The target is the catalytic lytic transglycosylase from Pelobacter propionicus.

Target sequence: MPHTPMRRLIPIILSLILSPNAGWGFCFEEAGQTYGISPEILYNIASVESGFNPYAVNKNKNGSYDYGLMQINSIWAKKLGTERWKALSDPCTNVMTGAWILSQCISSYGYTWRGIGCYNSRTPELNKIYARKIFASIVKHRKLATQTSLIASAKKPEELSEQGQITPWEEIISHDDSK

Starting minibinder sequence: MDKIVDVMQIVAETLSLPEDITFDINEKVLEKIDESGKFDSKIVLKIFKEVLSESGVDFKEEIEAIKEKIKEIFGE

In silico complex, binder last:
Amino acid sequence: MPHTPMRRLIPIILSLILSPNAGWGFCFEEAGQTYGISPEILYNIASVESGFNPYAVNKNKNGSYDYGLMQINSIWAKKLGTERWKALSDPCTNVMTGAWILSQCISSYGYTWRGIGCYNSRTPELNKIYARKIFASIVKHRKLATQTSLIASAKKPEELSEQGQITPWEEIISHDDSK
Amino acid sequence: MDKIVDVMQIVAETLSLPEDITFDINEKVLEKIDESGKFDSKIVLKIFKEVLSESGVDFKEEIEAIKEKIKEIFGE
């Protein structure tokens, strides 16, 4: 067999698991494609809003609350209806709904930082504060991805595997970085 | 779509500026891109030069890195 069966079915799933975007199971890519929004922006909104907690709940002073990965405000419950509101406990549905809300902001203000900040507020000062948080989150996550890639490259043990270390299997396995 | 976020990060990756200044530059760049209705390497480079000049940021040493980043983003 030239390929393992995993390559036809399981490798697609494993590729998603191994991707730098740990949130792929939350439908960031699908939501981005559906609404013309970068999945990276949706990912960073989820990071800032909930820390990727699909069950996050935050009460607001006016009696409303924010729910799920994208912190969908309960003022939407009436427009969505009871069934769709309850479905927001599903992470993918929550992200799809948040992307739809953001797409309305982008329709109003363009694909700009003002449009992104509108996810939180249309008040100019609050809008900019939020947009700065999302920008900083993108910078942070890109730095982390770069450091992870550099660490993985540094672990390539051209010298550790040793040159000439294609040796009996028992020797290879027992040496983690022990020395 | 991923190109737009890559454009958002050019200043952070090529200039050593305080984060609030970096964001303000990025905000102006994205607004001008949106107003232009175009998204290609020539327009993006033109807008970056315009915004950096207007902000008073000296970018003479970084302009070639900015050009290279833009080429990479647009596959040129």
């Amino acid at each position: 067999m030239p390929h393992t069966p995993m390559r036809r079915l399981i490798p697609i799933i494993l590729s998603l698991i191994l991707s730098p975007n740990a949130g792929w199971g939350f439908c960031f890519e699908e939501a981005g494609q559906t609404y013309g929004i970068s999945p990276e922006i949706l990912y960073n909104i989820a990071s800032v809003e909930s820390g990727f907690n699909p069950y996050a709940v935050n009460k607001n002073k006016n009696g409303s609350y924010d729910y799920g990965l994208m912190q969908i405000n309960s003022i939407w419950a009436k427009k969505l209806g009871t069934e769709r509101w309850k479905a927001l406990s599903d992470p993918c549905t929550n992200v799809m709904t948040g992307a739809w809300i953001l797409s309305q902001c982008i329709s109003s203000y363009g694909y700009t930082w003002r449009g992104i900040g509108c996810y939180n507020s249309r008040t100019p000062e609050l809008n900019k504060i939020y947009a700065r948080k999302i920008f900083a989150s993108i910078v942070k996550h890109r730095k982390l991805a770069t450091q992870t890639s550099l660490i993985a490259s540094a672990k390539k043990p051209e010298e550790l595997s040793e040159q000439g270390q294609i040796t009996p299997w028992e020797e290879i396995i027992s040496h983690d970085d022990s020395k | 779509m991923d190109k737009i976020v890559d454009v958002m990060q050019i200043v952070a990756e090529t200039l050593s500026l305080p984060e609030d200044i970096t964001f303000d530059i990025n905000e102006k760049v994205l607004e001008k891109i949106d107003e232009s209705g175009k998204f290609d390497s020539k327009i993006v480079l033109k807008i970056f030069k315009e915004v950096l000049s207007e902000s008073g940021v000296d970018f003479k040493e970084e302009i070639e890195a900015i050009k290279e980043k833009i080429k990479e983003i647009f596959g040129e």

All structures and binding effects described here are computed estimates, which only experiments could confirm.

The first candidate carries F23Y, in helix 2 of the binder, and computed binding goes down sharply. In the starting design, F23 lies among target residues W113, A131, R132 and F135. With tyrosine, the model finds no reliable placement for the binder, so there are no new contacts to compare. Tyrosine adds only a hydroxyl, which suggests that this largely nonpolar site lacks the room or the hydrogen-bond partner for it. The starting sequence remains the working design.

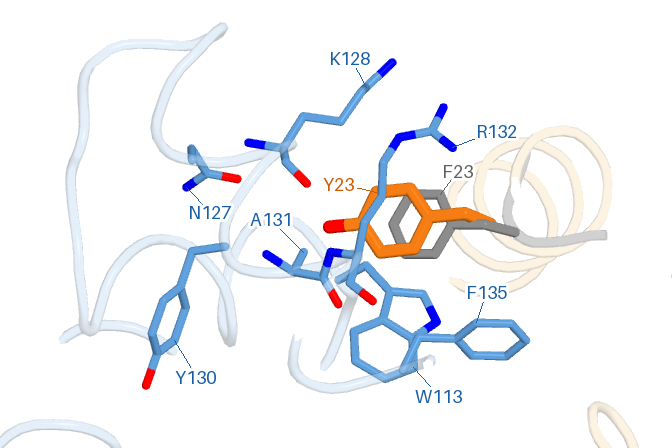
F23Y laid onto the earlier pose, with the old side chain in gray, the new one in orange and target residues, including W113, A131, R132 and F135, in blue. In every panel, a dashed line is a polar contact in that particular model; the discussion ignores those that don't recur across predictions.

Q9L, in helix 1, is predicted to improve binding. The glutamine rests against target I138 and R142; leucine keeps both and also reaches V139. Replacing a polar amide with hydrocarbon plausibly suits these aliphatic neighbors, including the carbon stem of the arginine. Elsewhere, binder D34 gains a hydrogen bond to the backbone of target Y111, while binder V5 loses contact with target I138. Q9L joins the working design.

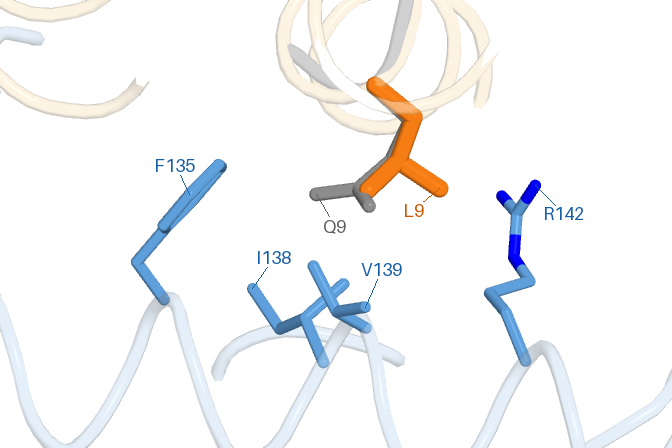
Q9L beside target F135, I138, V139 and R142.

With E31D, in helix 2, the design is more likely to bind, by the model. Glutamate lies against target T112, whereas aspartate, with the same charge and one less methylene, only grazes it. This reduced contact does not explain the gain. The mutation is carried forward alongside Q9L.

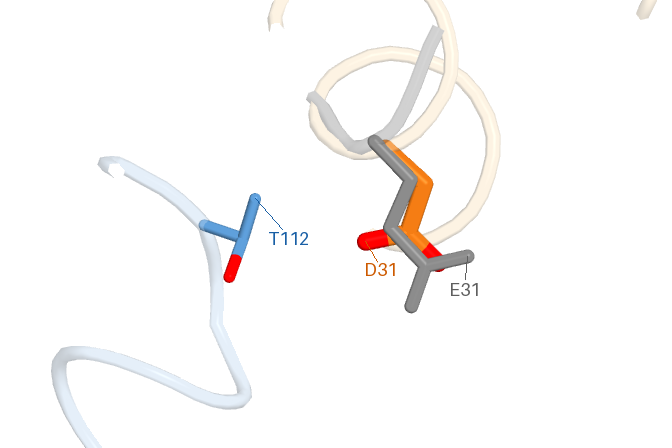
E31D next to target T112.

D6K reverses a charge on helix 1 and is expected to reduce affinity greatly. The aspartate forms a salt bridge with target R142, which the lysine hardly contacts, and binder L30 also loses its contact with target T112. The likely cause is that an attraction to the arginine gives way to repulsion between positive groups. The working design keeps D6.

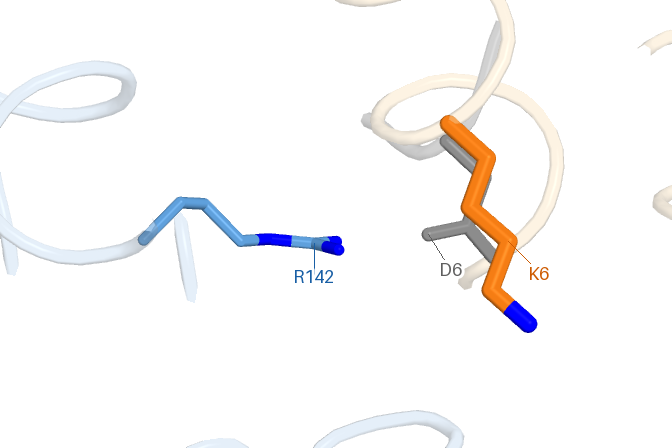
D6K with target R142.

The next candidate, V5I+N26S, changes helices 1 and 2 together, and computed binding goes up. Binder V5 touches target E40 and I41, and the larger isoleucine adds S38. Binder N26 by now only brushes target W113 and F135, whereas the serine makes a hydrogen bond to W113.

Other contacts adjust. Binder D2 gains a hydrogen bond to the backbone of target S38, and binder M8 meets target Y111 and I116, while binder T22 and E27 lose target F135 and W113, respectively. Fuller packing and a better-placed polar group could both contribute, but this comparison cannot separate them. Both mutations enter the working design.

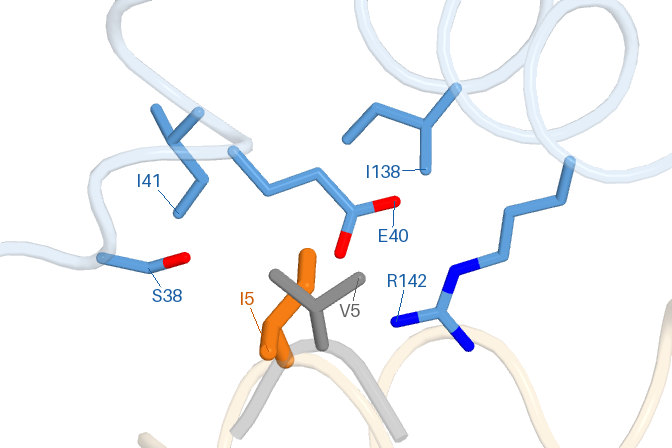
V5I among target S38, E40, I41, I138 and R142.

F23V, in helix 2, is predicted to be very harmful to binding. The phenylalanine now spans target W113, K128, A131, R132 and F135, and with valine no trustworthy bound arrangement emerges. Valine is nonpolar but short and branched near the backbone, so it probably cannot fill the space occupied by a flat ring. F23 stays.

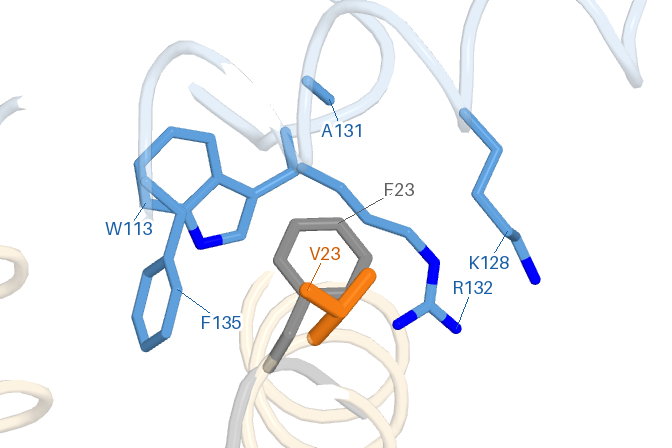
F23V superimposed on the earlier pose, with target W113, K128, A131, R132 and F135.

I5Q+D20W, in helices 1 and 2, makes the design far less likely to bind, by the model. Binder I5 sits against target S38, E40 and I41; glutamine hydrogen-bonds to the first two but gives up I41. Binder D20 has a salt bridge to target R132, while tryptophan finds no lasting partner.

The binder also shifts, breaking the bridge from its D6 to target R142 and separating its M8 from target Y111 and I116. The new hydrogen bonds apparently cannot repay the lost packing and charge pairs, though either mutation could be responsible. Neither is kept.

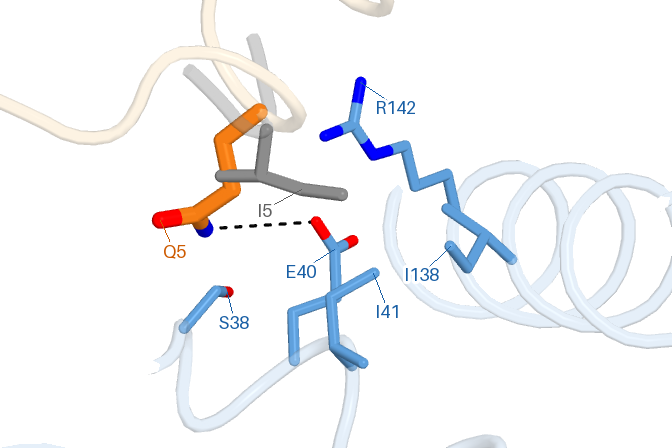
I5Q with target S38, E40, I41, I138 and R142.

F23L puts leucine in helix 2 and is predicted to impair binding severely. Of the target pocket surrounding the phenylalanine, leucine touches only F135. The binder moves, and the effects reach helix 1, where I4 loses target Y111 and I5 loses target S38. Binder D2 gives up its hydrogen bond to target S38 and approaches the like charge of target E40. Even a sizable aliphatic group seems unable to hold the binder in position as the ring does, and the working design retains F23.

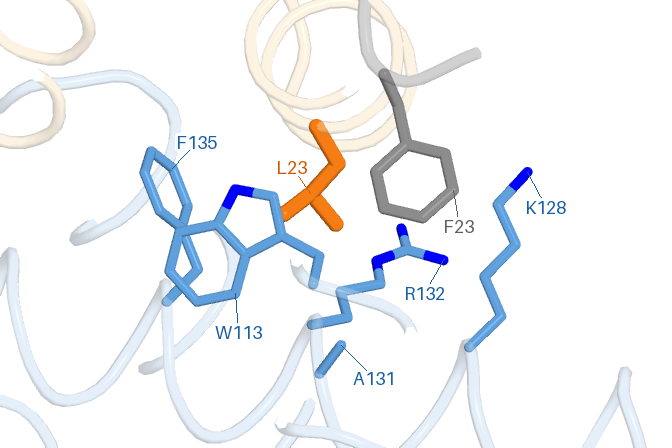
F23L amid target W113, K128, A131, R132 and F135.

Computed binding goes down with D2L, in the binder's N-terminal loop. The aspartate lies against target S38 and hydrogen-bonds both to its backbone and to target Y111. Leucine merely skims target P39, and binder A12 and F23 lose target F135 and K128, respectively. A hydrocarbon side chain cannot accept hydrogen bonds, which probably accounts for the decline. D2 is retained.

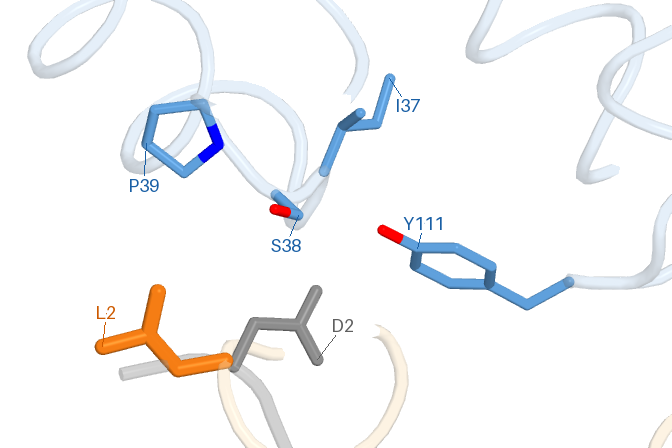
D2L near target I37, S38, P39 and Y111.

S26N+I63V, in helices 2 and 4, is expected to reduce affinity by a wide margin. The serine's hydrogen bond to target W113 gives way to glancing contacts with W113 and F135. Binder position 63 makes no steady contact with either side chain. Binder T22 and E27 regain their earlier packing, but binder D2 leaves target S38 and binder L9 leaves target V139. Location makes position 26 the likelier cause, although the pair cannot exclude an effect of I63V on the fold. Both are set aside.

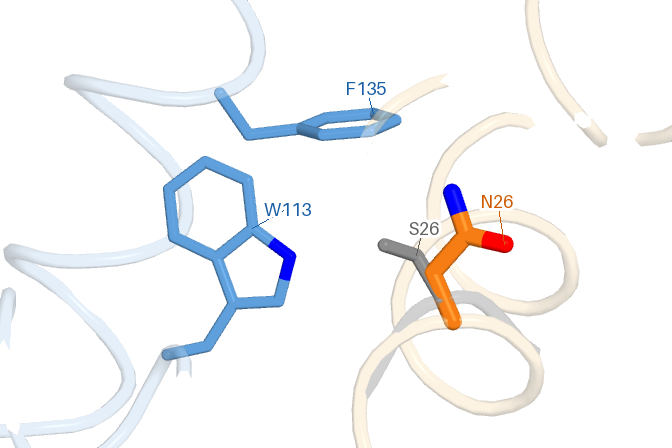
S26N, from the S26N+I63V candidate, with target W113 and F135.

D31E restores the original residue in helix 2 and is predicted to be harmless, with no clear benefit to binding. Where aspartate scarcely reaches target T112, glutamate rests on it and adds a salt bridge to target R114. Meanwhile, binder D2 loses its hold on target S38, so gains and losses may cancel. The earlier advantage of aspartate is not evident here, suggesting that it depends on the surrounding sequence. D31 remains in the working design.

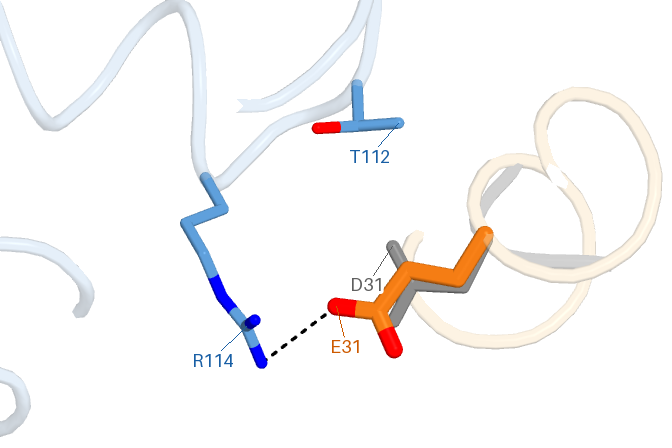
D31E alongside target T112 and R114.

With E27Y, in helix 2, computed binding stays about level. Glutamate forms a salt bridge with target K128, while tyrosine lies against target W113, R114 and K128. Binder D24 picks up a bridge to that lysine, and binder D20 loses its own to target R132. Aromatic packing and rearranged charge pairs appear to be worth about as much as what they replace. The mutation is not adopted.

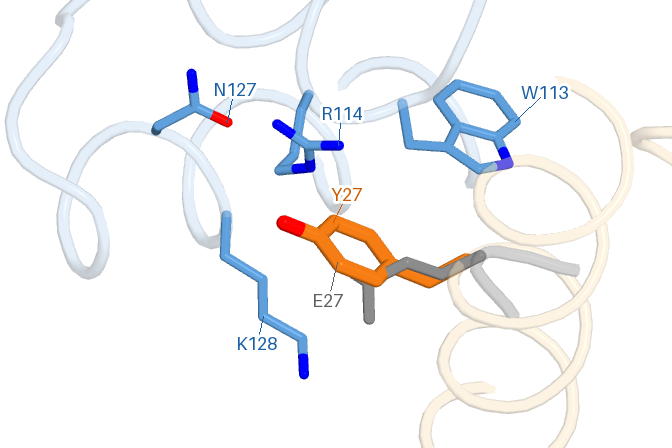
E27Y with target W113, R114, N127 and K128.

The candidate E13D+D34L, in helices 1 and 2, is about as likely to bind as the working design, by the model. Shortening binder E13 removes its salt bridge to target R142. At binder position 34, leucine keeps the contact with target T112 and adds G110. Nearby contacts reshuffle, with binder V11 replacing A12 against target F135 and binder L9 exchanging target V139 for W113. The mutations may each matter little or may offset one another, and neither is carried forward.

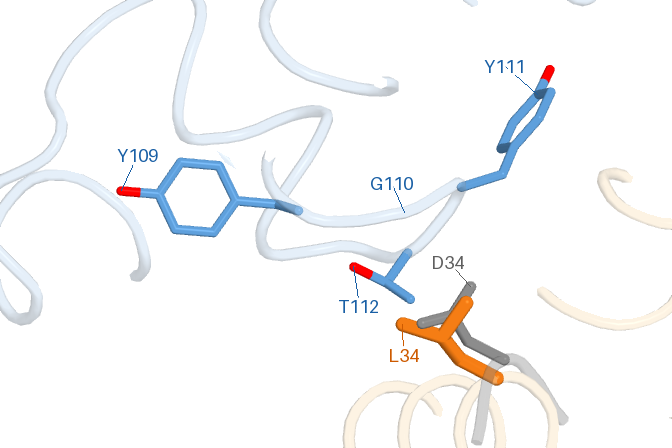
D34L beside target Y109, G110, Y111 and T112.

S26N alone, in helix 2, is predicted to impair binding strongly. Asparagine settles against target F135, and the serine's hydrogen bond to target W113 disappears. Binder M1, T22 and E27 gain contacts, yet binder D2 loses target S38 and binder M8 loses target I116.

This candidate isolates position 26 and shows that a large predicted loss needs no help from I63V. Asparagine does hydrogen-bond to target W113 in the starting design, so the advantage of serine may be that its smaller side chain makes the bond while letting helix 1 sit well. S26 stays.

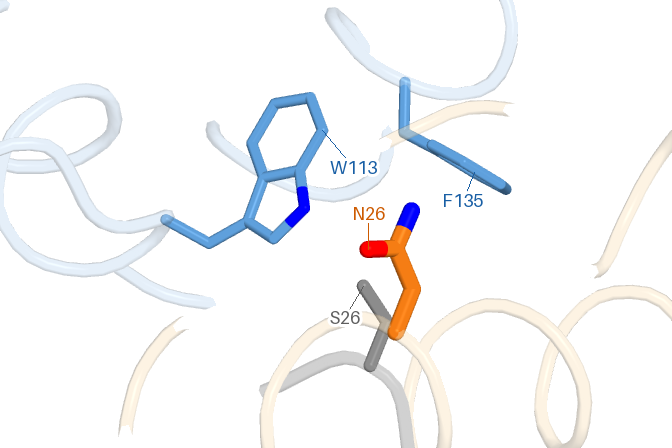
S26N as a single mutation, with target W113 and F135.

T22I+L30Y changes two sites on helix 2, and computed binding goes down steeply. Isoleucine makes fuller contact with target F135 than threonine does. Binder L30 touches target T112 and W113, but tyrosine keeps only W113. Farther away, binder I4 loses target Y111, binder I5 loses target S38, and binder D2 loses its hydrogen bond to that serine. Added bulk on one helix may unseat the other, though the blame cannot be assigned to either mutation. The working design is unchanged.

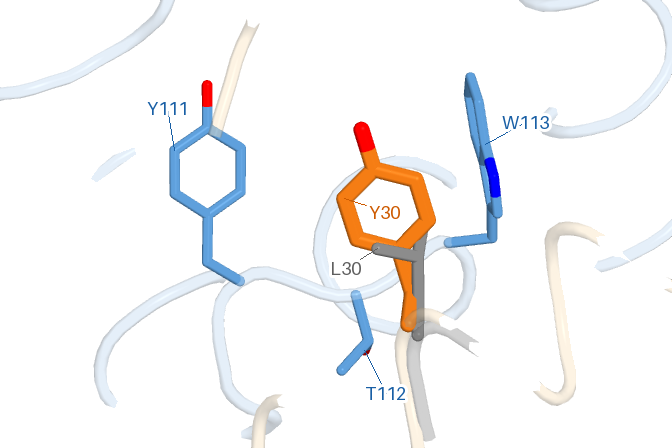
L30Y near target Y111, T112 and W113.

I4M, in helix 1, is expected to leave affinity much the same. Both side chains lean on target Y111, whose ring seems to accept either a branched or a flexible nonpolar partner. A few contacts vanish elsewhere, including that of binder L9 with target V139, at no evident cost. I4 is kept.

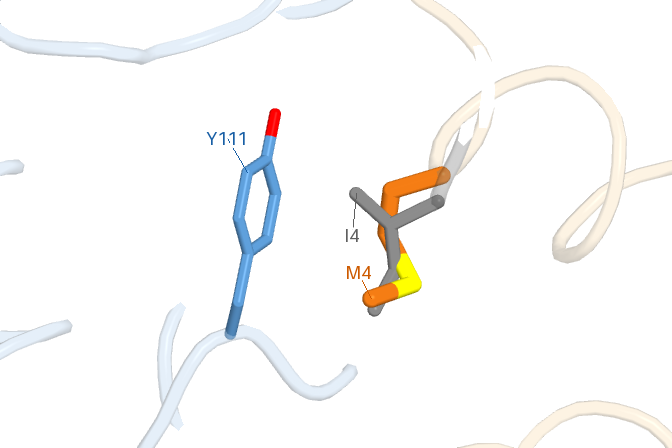
I4M next to target Y111.

D6E, also in helix 1, is predicted to be neutral for binding. Glutamate preserves the salt bridge to target R142, although its longer side chain comes near the negative charge of target E40. Taken with D6K, this suggests that charge matters more than exact length here. The working design continues with D6.

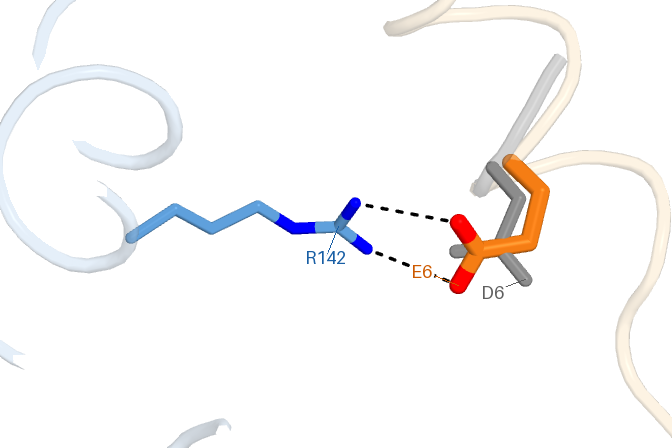
D6E with target R142.

D20N, in helix 2, leaves computed binding essentially where it is. The aspartate's salt bridge to target R132 becomes a faint contact from the neutral amide. That bridge appears dispensable, perhaps because binder D24 also pairs with the same arginine. The mutation is not taken up.

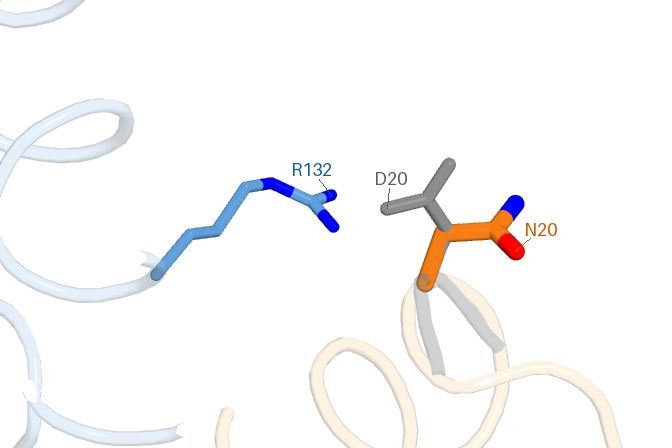
D20N beside target R132.

The best design overall carries V5I+Q9L+N26S+E31D. By the model, it is far more likely to bind than the starting design, and its interface is predicted with confidence.

Final sequence: MDKIIDVMLIVAETLSLPEDITFDISEKVLDKIDESGKFDSKIVLKIFKEVLSESGVDFKEEIEAIKEKIKEIFGE

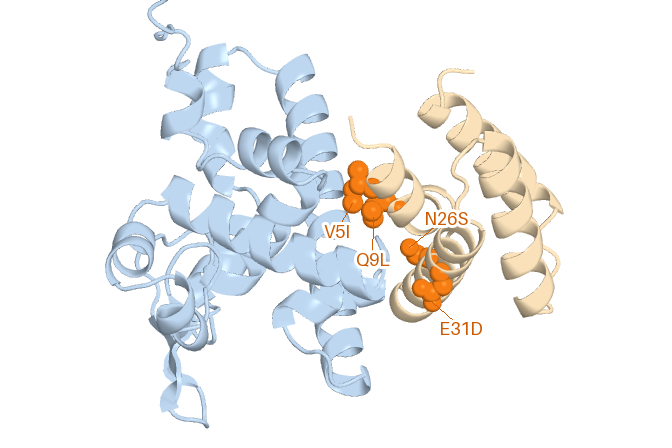
The whole final complex, with the target in pale blue, the binder in pale orange and the side chains that differ from the start as orange spheres.

Against this target, the predictions favor two binder helices covering a largely nonpolar surface edged with charges. On helix 2, they favor phenylalanine at position 23, among target W113, A131, R132 and F135, and a small serine at position 26 to hydrogen-bond with target W113. Binder L30 continues the packing over target T112 and W113. On helix 1, leucine is preferred to glutamine at position 9, facing target I138 and V139. Nonpolar side chains at binder positions 4, 5 and 8 cover target I41, Y111 and I116, although the separate contributions of I5 and M8 are untested.

At the edges, the predictions favor a hydrogen-bonding aspartate at binder position 2, near target S38 and Y111, and either acidic residue at position 6, opposite target R142. Binder positions 4, 20 and 27 tolerate the alternatives tried alone, as do 13 and 34 together, while the preference at 31 depends on context.

The changes to avoid, by the model, are tyrosine, valine or leucine at binder position 23, asparagine at 26, lysine at 6 and leucine at 2, along with the pairs I5Q+D20W and T22I+L30Y. Several of these gain a local contact while losing others across the interface, so the predictions favor side chains that let both helices stay seated at once.